Side-chain replacements in a minibinder against a Bacteroides protein

The target is a ubiquitin-associated-like domain-containing protein from unclassified Bacteroides.

Target sequence, possibly one domain of the protein: MEYLEEIKILRKKIPIGINQAEKLLVESAGNVAEAESRFKKNLINTFMQKQSLNTEQAVQYLEAANYDLGVAIQNFEMDTHSITKLCLLKNKNKEDALDKVLHAIHEKYAFDFWLCWEKECPQISSIEYPFVVLMEWINYESWEGDIVLSPAVVQACQVLKMNRMADILNHTINRSKEVENIWEDDMYISLNEVFLKHRSELIDTLYEYVKENMREFP

Starting binder sequence: MKTPEEIIEEVKERRSAAKEAHRKSKNQDPEALAYILYVLRQKVIKQLSPYYTESEIKDKVKA

Structure prediction before any mutation:
Amino acid sequence: MEYLEEIKILRKKIPIGINQAEKLLVESAGNVAEAESRFKKNLINTFMQKQSLNTEQAVQYLEAANYDLGVAIQNFEMDTHSITKLCLLKNKNKEDALDKVLHAIHEKYAFDFWLCWEKECPQISSIEYPFVVLMEWINYESWEGDIVLSPAVVQACQVLKMNRMADILNHTINRSKEVENIWEDDMYISLNEVFLKHRSELIDTLYEYVKENMREFP
Amino acid sequence: MKTPEEIIEEVKERRSAAKEAHRKSKNQDPEALAYILYVLRQKVIKQLSPYYTESEIKDKVKA
């Protein structure tokens, strides 16, 4: 490894990896100041490309982060995007994005949905509540393989204009009061089949709902 | 001290037992079952978080 002492000097000044430091020092013929300048220039260009920034903005964030690119990116994103916006942008899978939004809502209200099932949390907005109910309903099925027969879910479906799902669920809730074992009843089996058939549509609907109401989410 | 595999098998057994007890109950309360299963879920996630991601834990519990 060439330039060991120069690598030590660079690593005291900037958050540079050993291999990158050696590469830049080789390119700079051992000149520490030139290697440092090349590192900063490369990082400025990378940050500008990743975030579509002008040079002045990129330098401002990088200097504040002591040229740690990860910190600079995080600070810029925190300044320019809501938590919900970041969830949607950083997660290509829609369900994963929505699950992170659900987590953000839980953190915002210190909310434990299952303790408040079918009860409105006093702090949670009427826009966020149907989303929370439906996401927890989906997550329960994902974990348990069963569908919760809940009137709160019927109401949430109605708010999102998923009236067919709401009707089938409501009928199954009523049926469950008439039979000893709803889990083996054809109506419940049909509900489960409808849920699984339309699960991706439900996710798409929730994703668009969050996008349309972005300002009401964290 | 229980291994991660022993914890997973215990949770599977307790989930199955809770579901069976609910199905045999004269007054089936789906919210009560959901609460019990949620508590089990949170407990297993906490116990296995040193070893696995939440997604990995879910897959193992469902298998």
């Amino acid at each position: 490894m060439e330039y060991l002492e120069e690598i030590k000097i660079l690593r005291k000044k900037i958050p540079i990896g050993i291999n990158q430091a050696e590469k830049l020092l080789v390119e700079s013929a051992g000149n520490v100041a030139e290697a440092e300048s090349r590192f900063k220039k490369n990082l400025i260009n990378t940050f500008m490309q990743k975030q579509s920034l002008n040079t002045e903005q990129a330098v401002q964030y990088l200097e504040a982060a002591n040229y740690d690119l990860g910190v600079a990116i995080q600070n810029f994103e925190m300044d320019t995007h809501s938590i919900t916006k970041l969830c949607l942008l950083k997660n290509k899978n829609k369900e994963d994005a929505l699950d992170k939004v659900l987590h953000a809502i839980h953190e915002k209200y210190a909310f434990d949905f299952w303790l408040c099932w079918e009860k409105e949390c006093p702090q949670i907005s009427s826009i966020e509540y149907p989303f929370v109910v439906l996401m927890e309903w989906i997550n329960y099925e994902s974990w348990e393989g069963d569908i919760v027969l809940s009137p709160a879910v019927v109401q949430a479906c109605q708010v999102l204009k998923m009236n067919r799902m709401a009707d089938i669920l409501n009928h199954t809730i009523n049926r469950s009061k008439e039979v000893e074992n709803i889990w083996e009843d054809d109506m419940y089996i049909s509900l489960n089949e409808v849920f699984l058939k339309h699960r991706s549509e439900l996710i798409d609907t929730l994703y668009e709902y969050v996008k349309e109401n972005m300002r009401e989410f964290p | 001290m229980k291994t991660p595999e022993e914890i997973i098998e215990e949770v599977k057994e307790r989930r199955s037992a809770a579901k069976e007890a609910h199905r045999k109950s004269k007054n089936q309360d789906p919210e009560a079952l959901a609460y019990i299963l949620y508590v089990l879920r949170q407990k297993v996630i906490k116990q296995l978080s040193p070893y696995y991601t939440e997604s990995e834990i879910k897959d193992k519990v469902k298998a």

All structures and effects on binding described here are estimates from computer modelling, and none has been measured.

Step 1. The replacements A34D + L37F alter helix 2 of the starting binder, where A34 rests against target W114, Y140 and V148, and L37 against target Y140 and E144. The variant ranks far worse and is dropped. It has no reliable predicted pose. Aspartate probably brings an unpaired charge into a nonpolar site, and phenylalanine may crowd its neighbours.

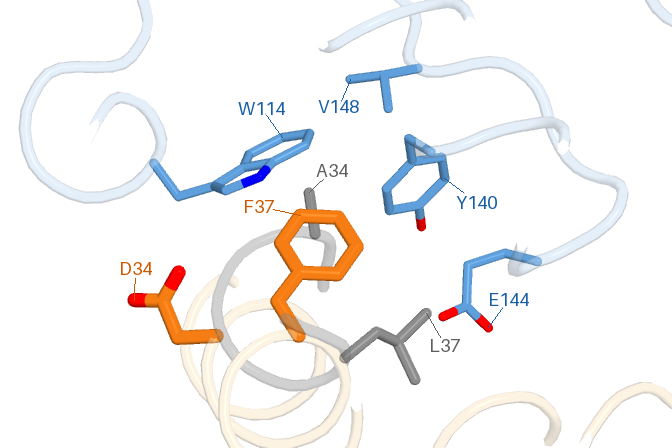
A34D + L37F overlaid on the earlier pose near target W114, Y140, E144 and V148, with old side chains gray, new ones orange and target residues blue. Only one of the repeated predictions is pictured each time, with dashes for its possible hydrogen bonds; the discussion ignores those that don't recur across predictions.

Step 2. R15L + A34N changes the same alanine along with binder R15, which forms a salt bridge with target E144 and a hydrogen bond to the backbone of W143. Predicted affinity is much lower, and the starting design remains the running best. Again the binding mode is uncertain. Leucine cannot make arginine's polar contacts, and both variants at position 34 suggest that a larger, polar residue fits poorly there.

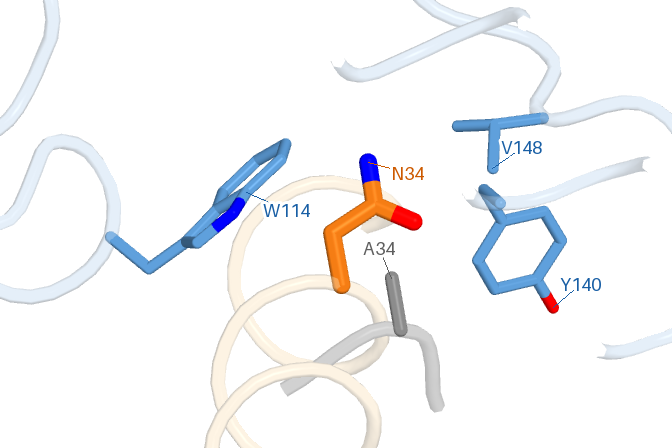
A34N beside target W114, Y140 and V148.

Step 3. In L37G + Y38H + V61A, binder L37 starts out against target Y140 and E144, binder Y38 against target D112 and W114, and binder V61 against target W143. The predicted effect is negative, so the set is discarded. The model cannot place this variant with confidence. Each replacement removes packing surface, and glycine may also loosen helix 2.

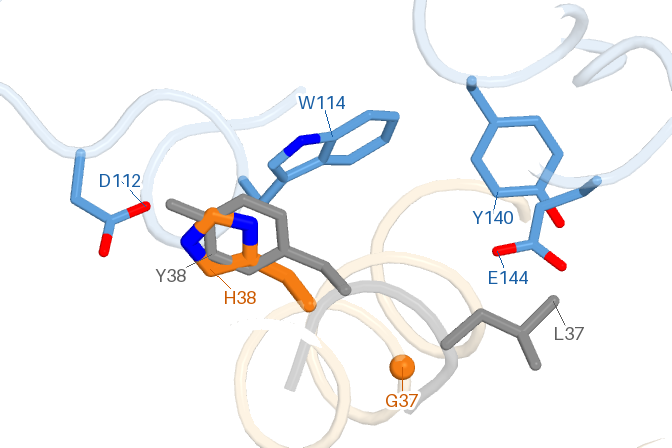
Y38H and L37G overlaid on the earlier pose, with target D112, W114, Y140 and E144.

Step 4. V11F + A32K replaces residues in binder helices 1 and 2 that have no steady contact with the target. The variant ranks better and becomes the running best. Neither new side chain makes a steady contact either. Binder A63 now meets target E144, while binder R15 loses its salt bridge and hydrogen bond, and binder K62 its hydrogen bond to the backbone of target S142. These contacts do not explain the gain.

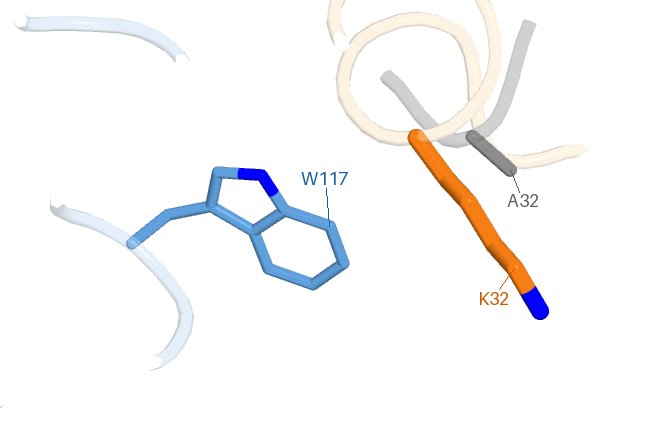
A32K and target W117.

Step 5. R15E + E31Q acts on binder R15, now only grazing target W143 and E144, and binder E31, which lies against target S150 and hydrogen-bonds to it. The pair is expected to hurt considerably and is not kept. No dependable pose emerges. Glutamate at position 15 could repel target E144, and neutral glutamine may be a weaker partner for the serine hydroxyl.

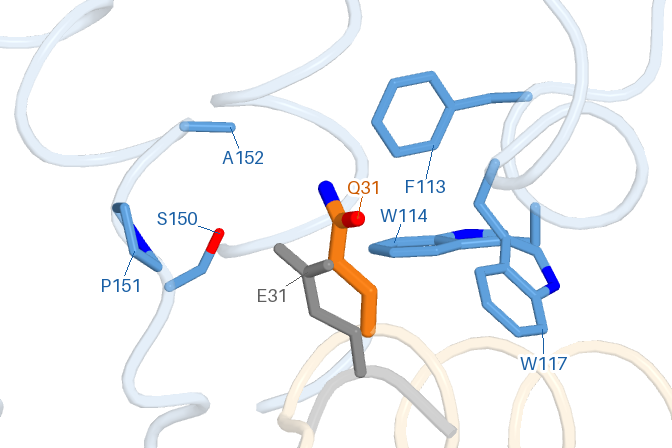
E31Q among target residues including W114, W117 and S150.

Step 6. Before K19H + A63Y, binder K19 forms salt bridges with target E144 and D146, and the terminal A63 touches target E144. The running best stays, as predicted affinity is far lower. The modelled complex is unreliable. Histidine, shorter and mostly uncharged, probably cannot hold the acidic pair, and tyrosine may be too bulky at the chain end.

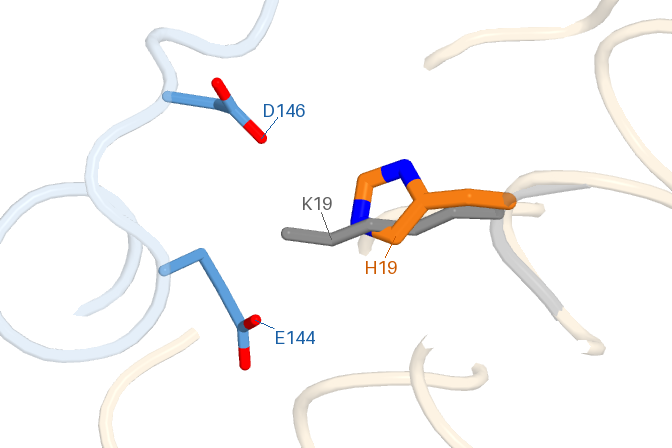
K19H overlaid on the earlier pose, facing target E144 and D146.

Step 7. K19R + Y35M + I57L revisits that lysine, together with binder Y35, which contacts target W114 and L115, and binder I57, which contacts target W143. This combination ranks far worse and is set aside. Its placement on the target is unresolved. Arginine preserves the charge at position 19, so the cause may be side-chain shape at any of these sites, including loss of the tyrosine ring.

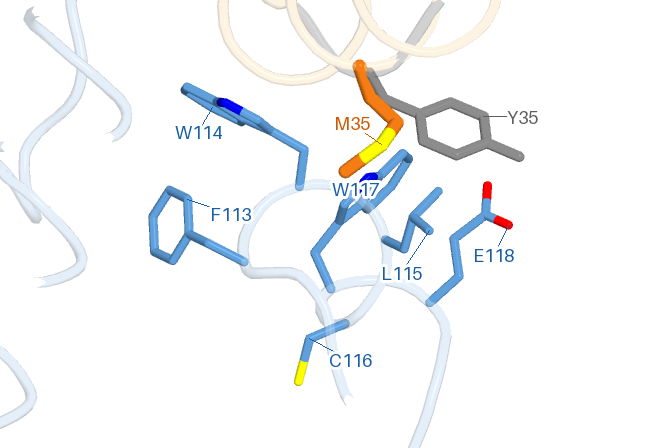
Y35M overlaid on the earlier pose, near target W114, L115 and their neighbours.

Step 8. I45L + E54S changes binder residues in helices 2 and 3 that both lean on target W143. Predicted affinity is lower, and neither replacement is retained. L45 still reaches the tryptophan, but S54 has no steady contact, and binder K58 loses its hydrogen bond to target S142. Less complete coverage of the tryptophan ring is a plausible reason.

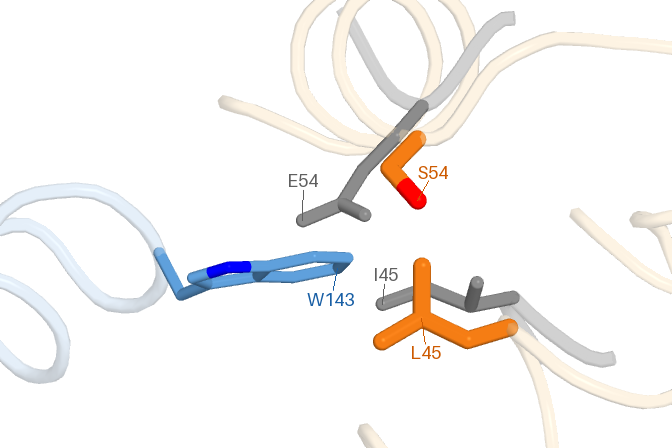
I45L + E54S around target W143.

Step 9. P30M + K58R involves binder P30, which only brushes target V148 and L149, and binder K58, which hydrogen-bonds to target S142 and lies along W143. The predicted effect is strongly positive, and both replacements enter the running best. M30 packs against target V148, L149, I182, W183 and Y188, while R58 rests on S142 and W143 without the hydrogen bond. Binder R23 gains contact with target W183, and binder Q28 gains hydrogen bonds to the backbone of target V179 and I182. The flexible methionine probably fills a hydrophobic pocket beyond proline's reach, though its share cannot be separated from the arginine's.

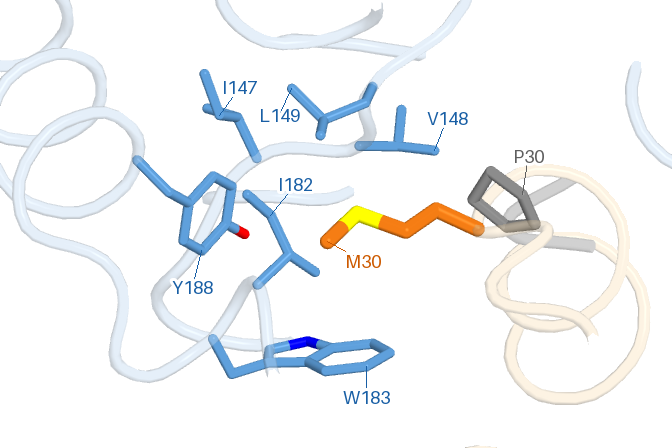
P30M with target V148, L149, I182, W183 and Y188.

Step 10. With D29E + K62D, the outgoing binder residues are peripheral: D29 skims target W117, and K62 skims target S142 and W143. The ranking is essentially unchanged, and the running best stands. Neither new residue holds a steady contact, and binder A63 parts from target E144. These marginal contacts apparently contribute little.

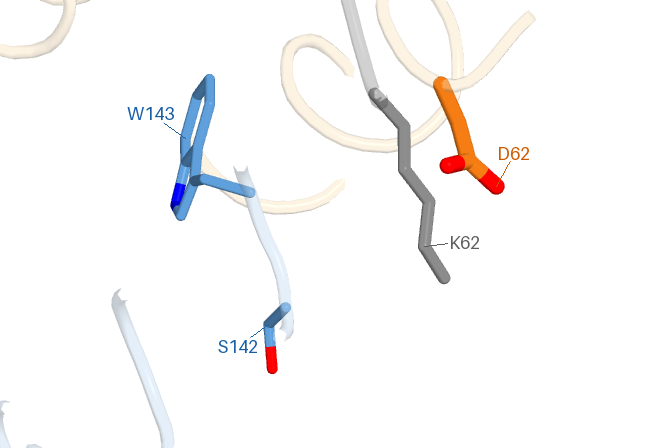
K62D near target S142 and W143.

Step 11. Q28Y + E31Q replaces binder Q28, which hydrogen-bonds to the backbone of target V179, E180 and I182 and touches I182 and W183, and binder E31, which touches target W117 and hydrogen-bonds to S150. The variant ranks much worse and is abandoned. The pose shifts, leaving Y28 against only W183 and Q31 against only W117. Binder H22 leaves target W183, and binder M30 leaves target I182 and Y188. The lost hydrogen bonds may have helped keep the methionine seated.

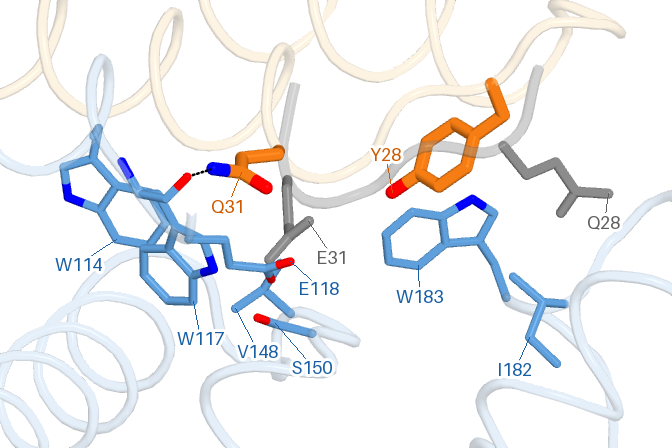
Q28Y + E31Q with target residues including W117, S150, I182 and W183.

Step 12. R41Y + A63L changes binder R41, which lies on target W143, and binder A63, next to target E144. The pair is expected to hurt substantially and goes no further. The prediction yields no trustworthy pose. A rigid ring may not follow arginine's path along the tryptophan, and leucine, like tyrosine earlier, may be too large at position 63.

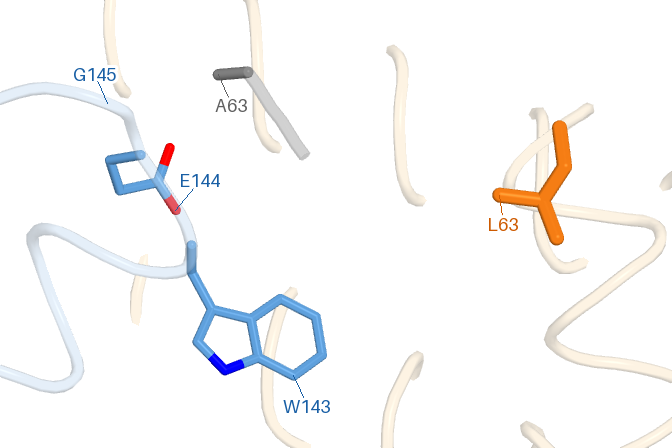
A63L overlaid on the earlier pose, beside target W143, E144 and G145.

Step 13. N27D + D29S + K62N concerns binder N27, which has no steady target contact, and the lightly engaged D29 and K62, near target W117 and S142/W143 respectively. Predicted affinity is higher, and all three replacements are carried forward. N62 hydrogen-bonds to the backbone of target W143, D27 grazes target W183, and S29 grazes W117. Binder A63 loses contact with target E144. Asparagine's amide can donate a hydrogen bond where the aspartate of step 10 cannot, which may account for part of the gain.

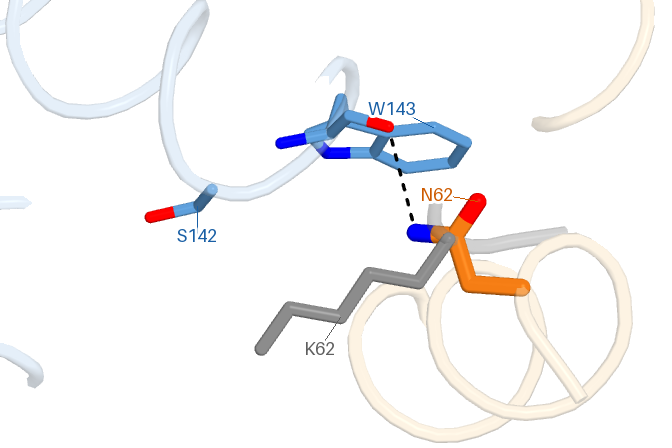
K62N next to target S142 and W143.

Step 14. R23Y + M30N + L33Y alters binder R23, on target W183, binder M30, in the hydrophobic pocket, and binder L33, in light contact with target Y140 and W183. The predicted effect is strongly negative, leaving the running best in place. Y23 still meets W183, and Y33 packs against Y140 and hydrogen-bonds to target E144. N30 hydrogen-bonds to the backbone of target I147 and L149 but no longer reaches I182 or Y188. The added polar contacts probably do not repay the lost hydrophobic packing.

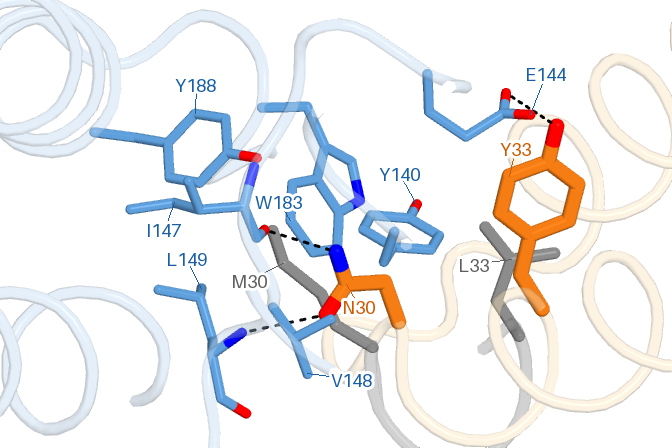
M30N + L33Y with target residues including Y140, E144, I147, L149 and W183.

Step 15. L37V + Y38P replaces binder L37, against target Y140 and E144, and binder Y38, which now hydrogen-bonds to target D112 and packs against W114 and L115. The result ranks far worse and is not adopted. V37 keeps leucine's partners, but P38 touches only Y140. Binder R15 and K19 gain salt bridges to target E144 and D146 respectively, while binder M30 loses target L149, I182 and Y188. Proline removes the ring and hydroxyl and probably distorts helix 2.

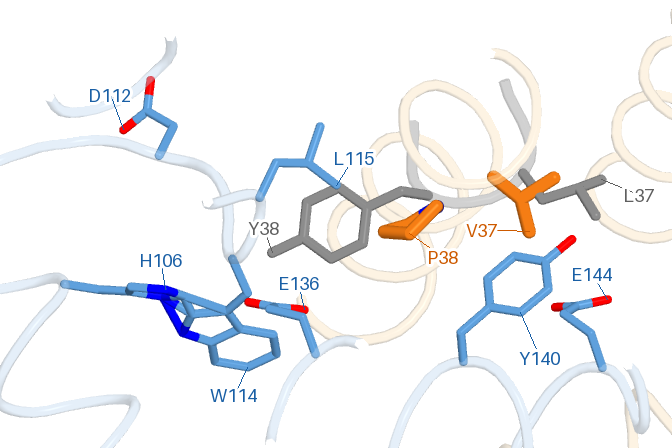
Y38P + L37V with target residues including D112, W114, L115, Y140 and E144.

Step 16. Q28E + L33K puts charges at binder Q28, hydrogen-bonded to the backbone of target V179, and binder L33, at the edge of target Y140 and W183. Predicted affinity is much lower, so the running best is retained. E28 makes no steady contact, and K33 only brushes target Y140 and D146. Binder R23 loses target W183, and binder M30 loses target L149 and I182. Glutamate lacks glutamine's hydrogen-bond donor, which may release the binder loop.

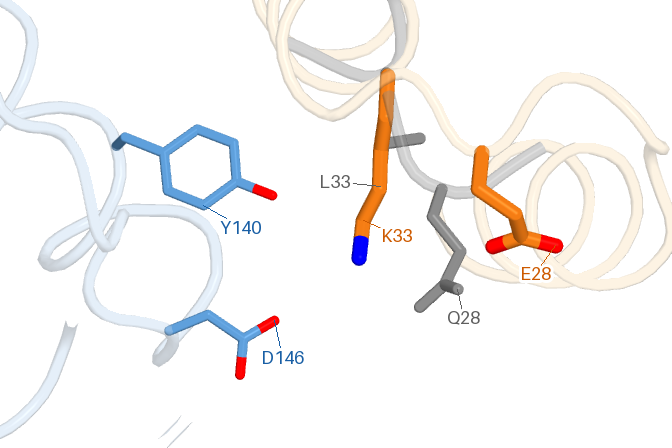
Q28E + L33K near target Y140 and D146, with the old binder overlaid on the new pose.

Step 17. F11N + R58H changes binder F11, which by now packs against target W143, and binder R58, which contacts target S142 and W143. These replacements are expected to hurt markedly and are left out. N11 has no steady contact, while H58 stays on W143 and hydrogen-bonds to the backbone of S142. Farther away, binder R23, Q28 and M30 lose target W183, V179 and I182 respectively. Smaller side chains around the tryptophan may let the whole binder settle differently.

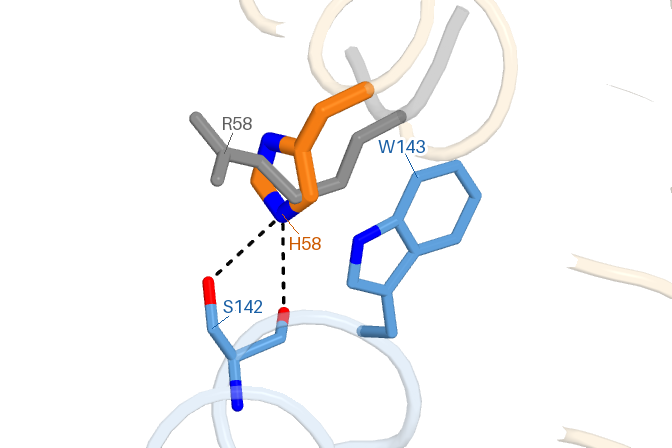
R58H beside target S142 and W143.

Step 18. R23L + M30Y + R58Y replaces binder R23 on target W183, binder M30 in the pocket, and binder R58 on target S142 and W143. The variant ranks far worse and is dropped. L23 touches target N181 and W183, and Y58 keeps W143 and hydrogen-bonds to the backbone of S142. Y30 contacts target L149, S176, I182 and W183 but misses V148 and Y188. Binder Q28 loses its hydrogen bond, and binder L37 leaves target Y140. The rigid tyrosine may fit the pocket less well than methionine, although the other replacements could contribute.

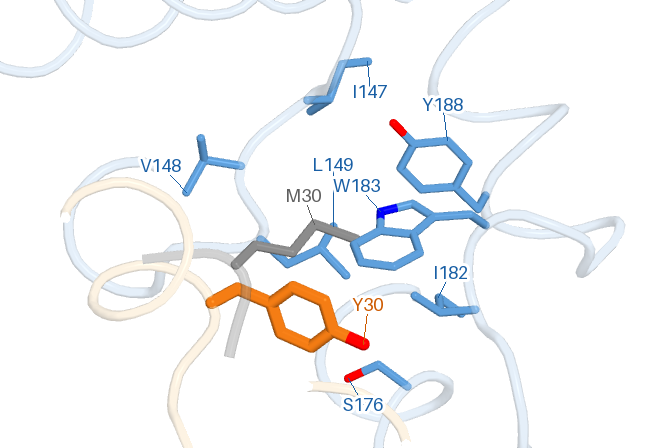
M30Y with target V148, L149, S176, I182, W183 and Y188.

The best design overall comes from step 13 and carries V11F + N27D + D29S + P30M + A32K + K58R + K62N. It ranks far better than the start, and its interface is predicted with confidence.

Final binder sequence: MKTPEEIIEEFKERRSAAKEAHRKSKDQSMEKLAYILYVLRQKVIKQLSPYYTESEIRDKVNA

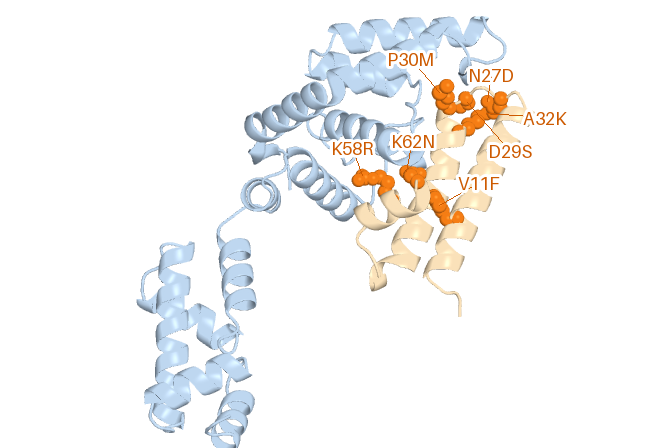
The final complex, with the target pale blue, the binder pale orange and side chains that differ from the start as orange spheres.

Because replacements were always made in groups, preferences at single positions are inferences. The predictions favor a flexible hydrophobic side chain, methionine, at binder position 30, filling the pocket of target V148, L149, I182, W183 and Y188. They also favor enclosing target W143 with binder F11, R41, I45, I57, R58 and V61, with an amide at position 62 bonding to its backbone. Along binder helix 2, the preferred pattern is a small A34 against target W114 and Y140, L37 against Y140 and E144, and tyrosines at 35 and 38 on L115, the latter also bonding to D112. The favored polar partners are binder K19 for target E144, binder Q28 for the backbone of target V179, and binder E31 for target S150, while binder H22 and R23 cover target W183.

The predictions argue against larger polar residues at binder position 34, glycine or proline in the middle of helix 2, bulk at position 63, and trading away the pocket packing or the hydrogen bonds of Q28 and E31. New hydrogen bonds and salt bridges elsewhere do not rescue the variants in which position 30 loses part of its pocket.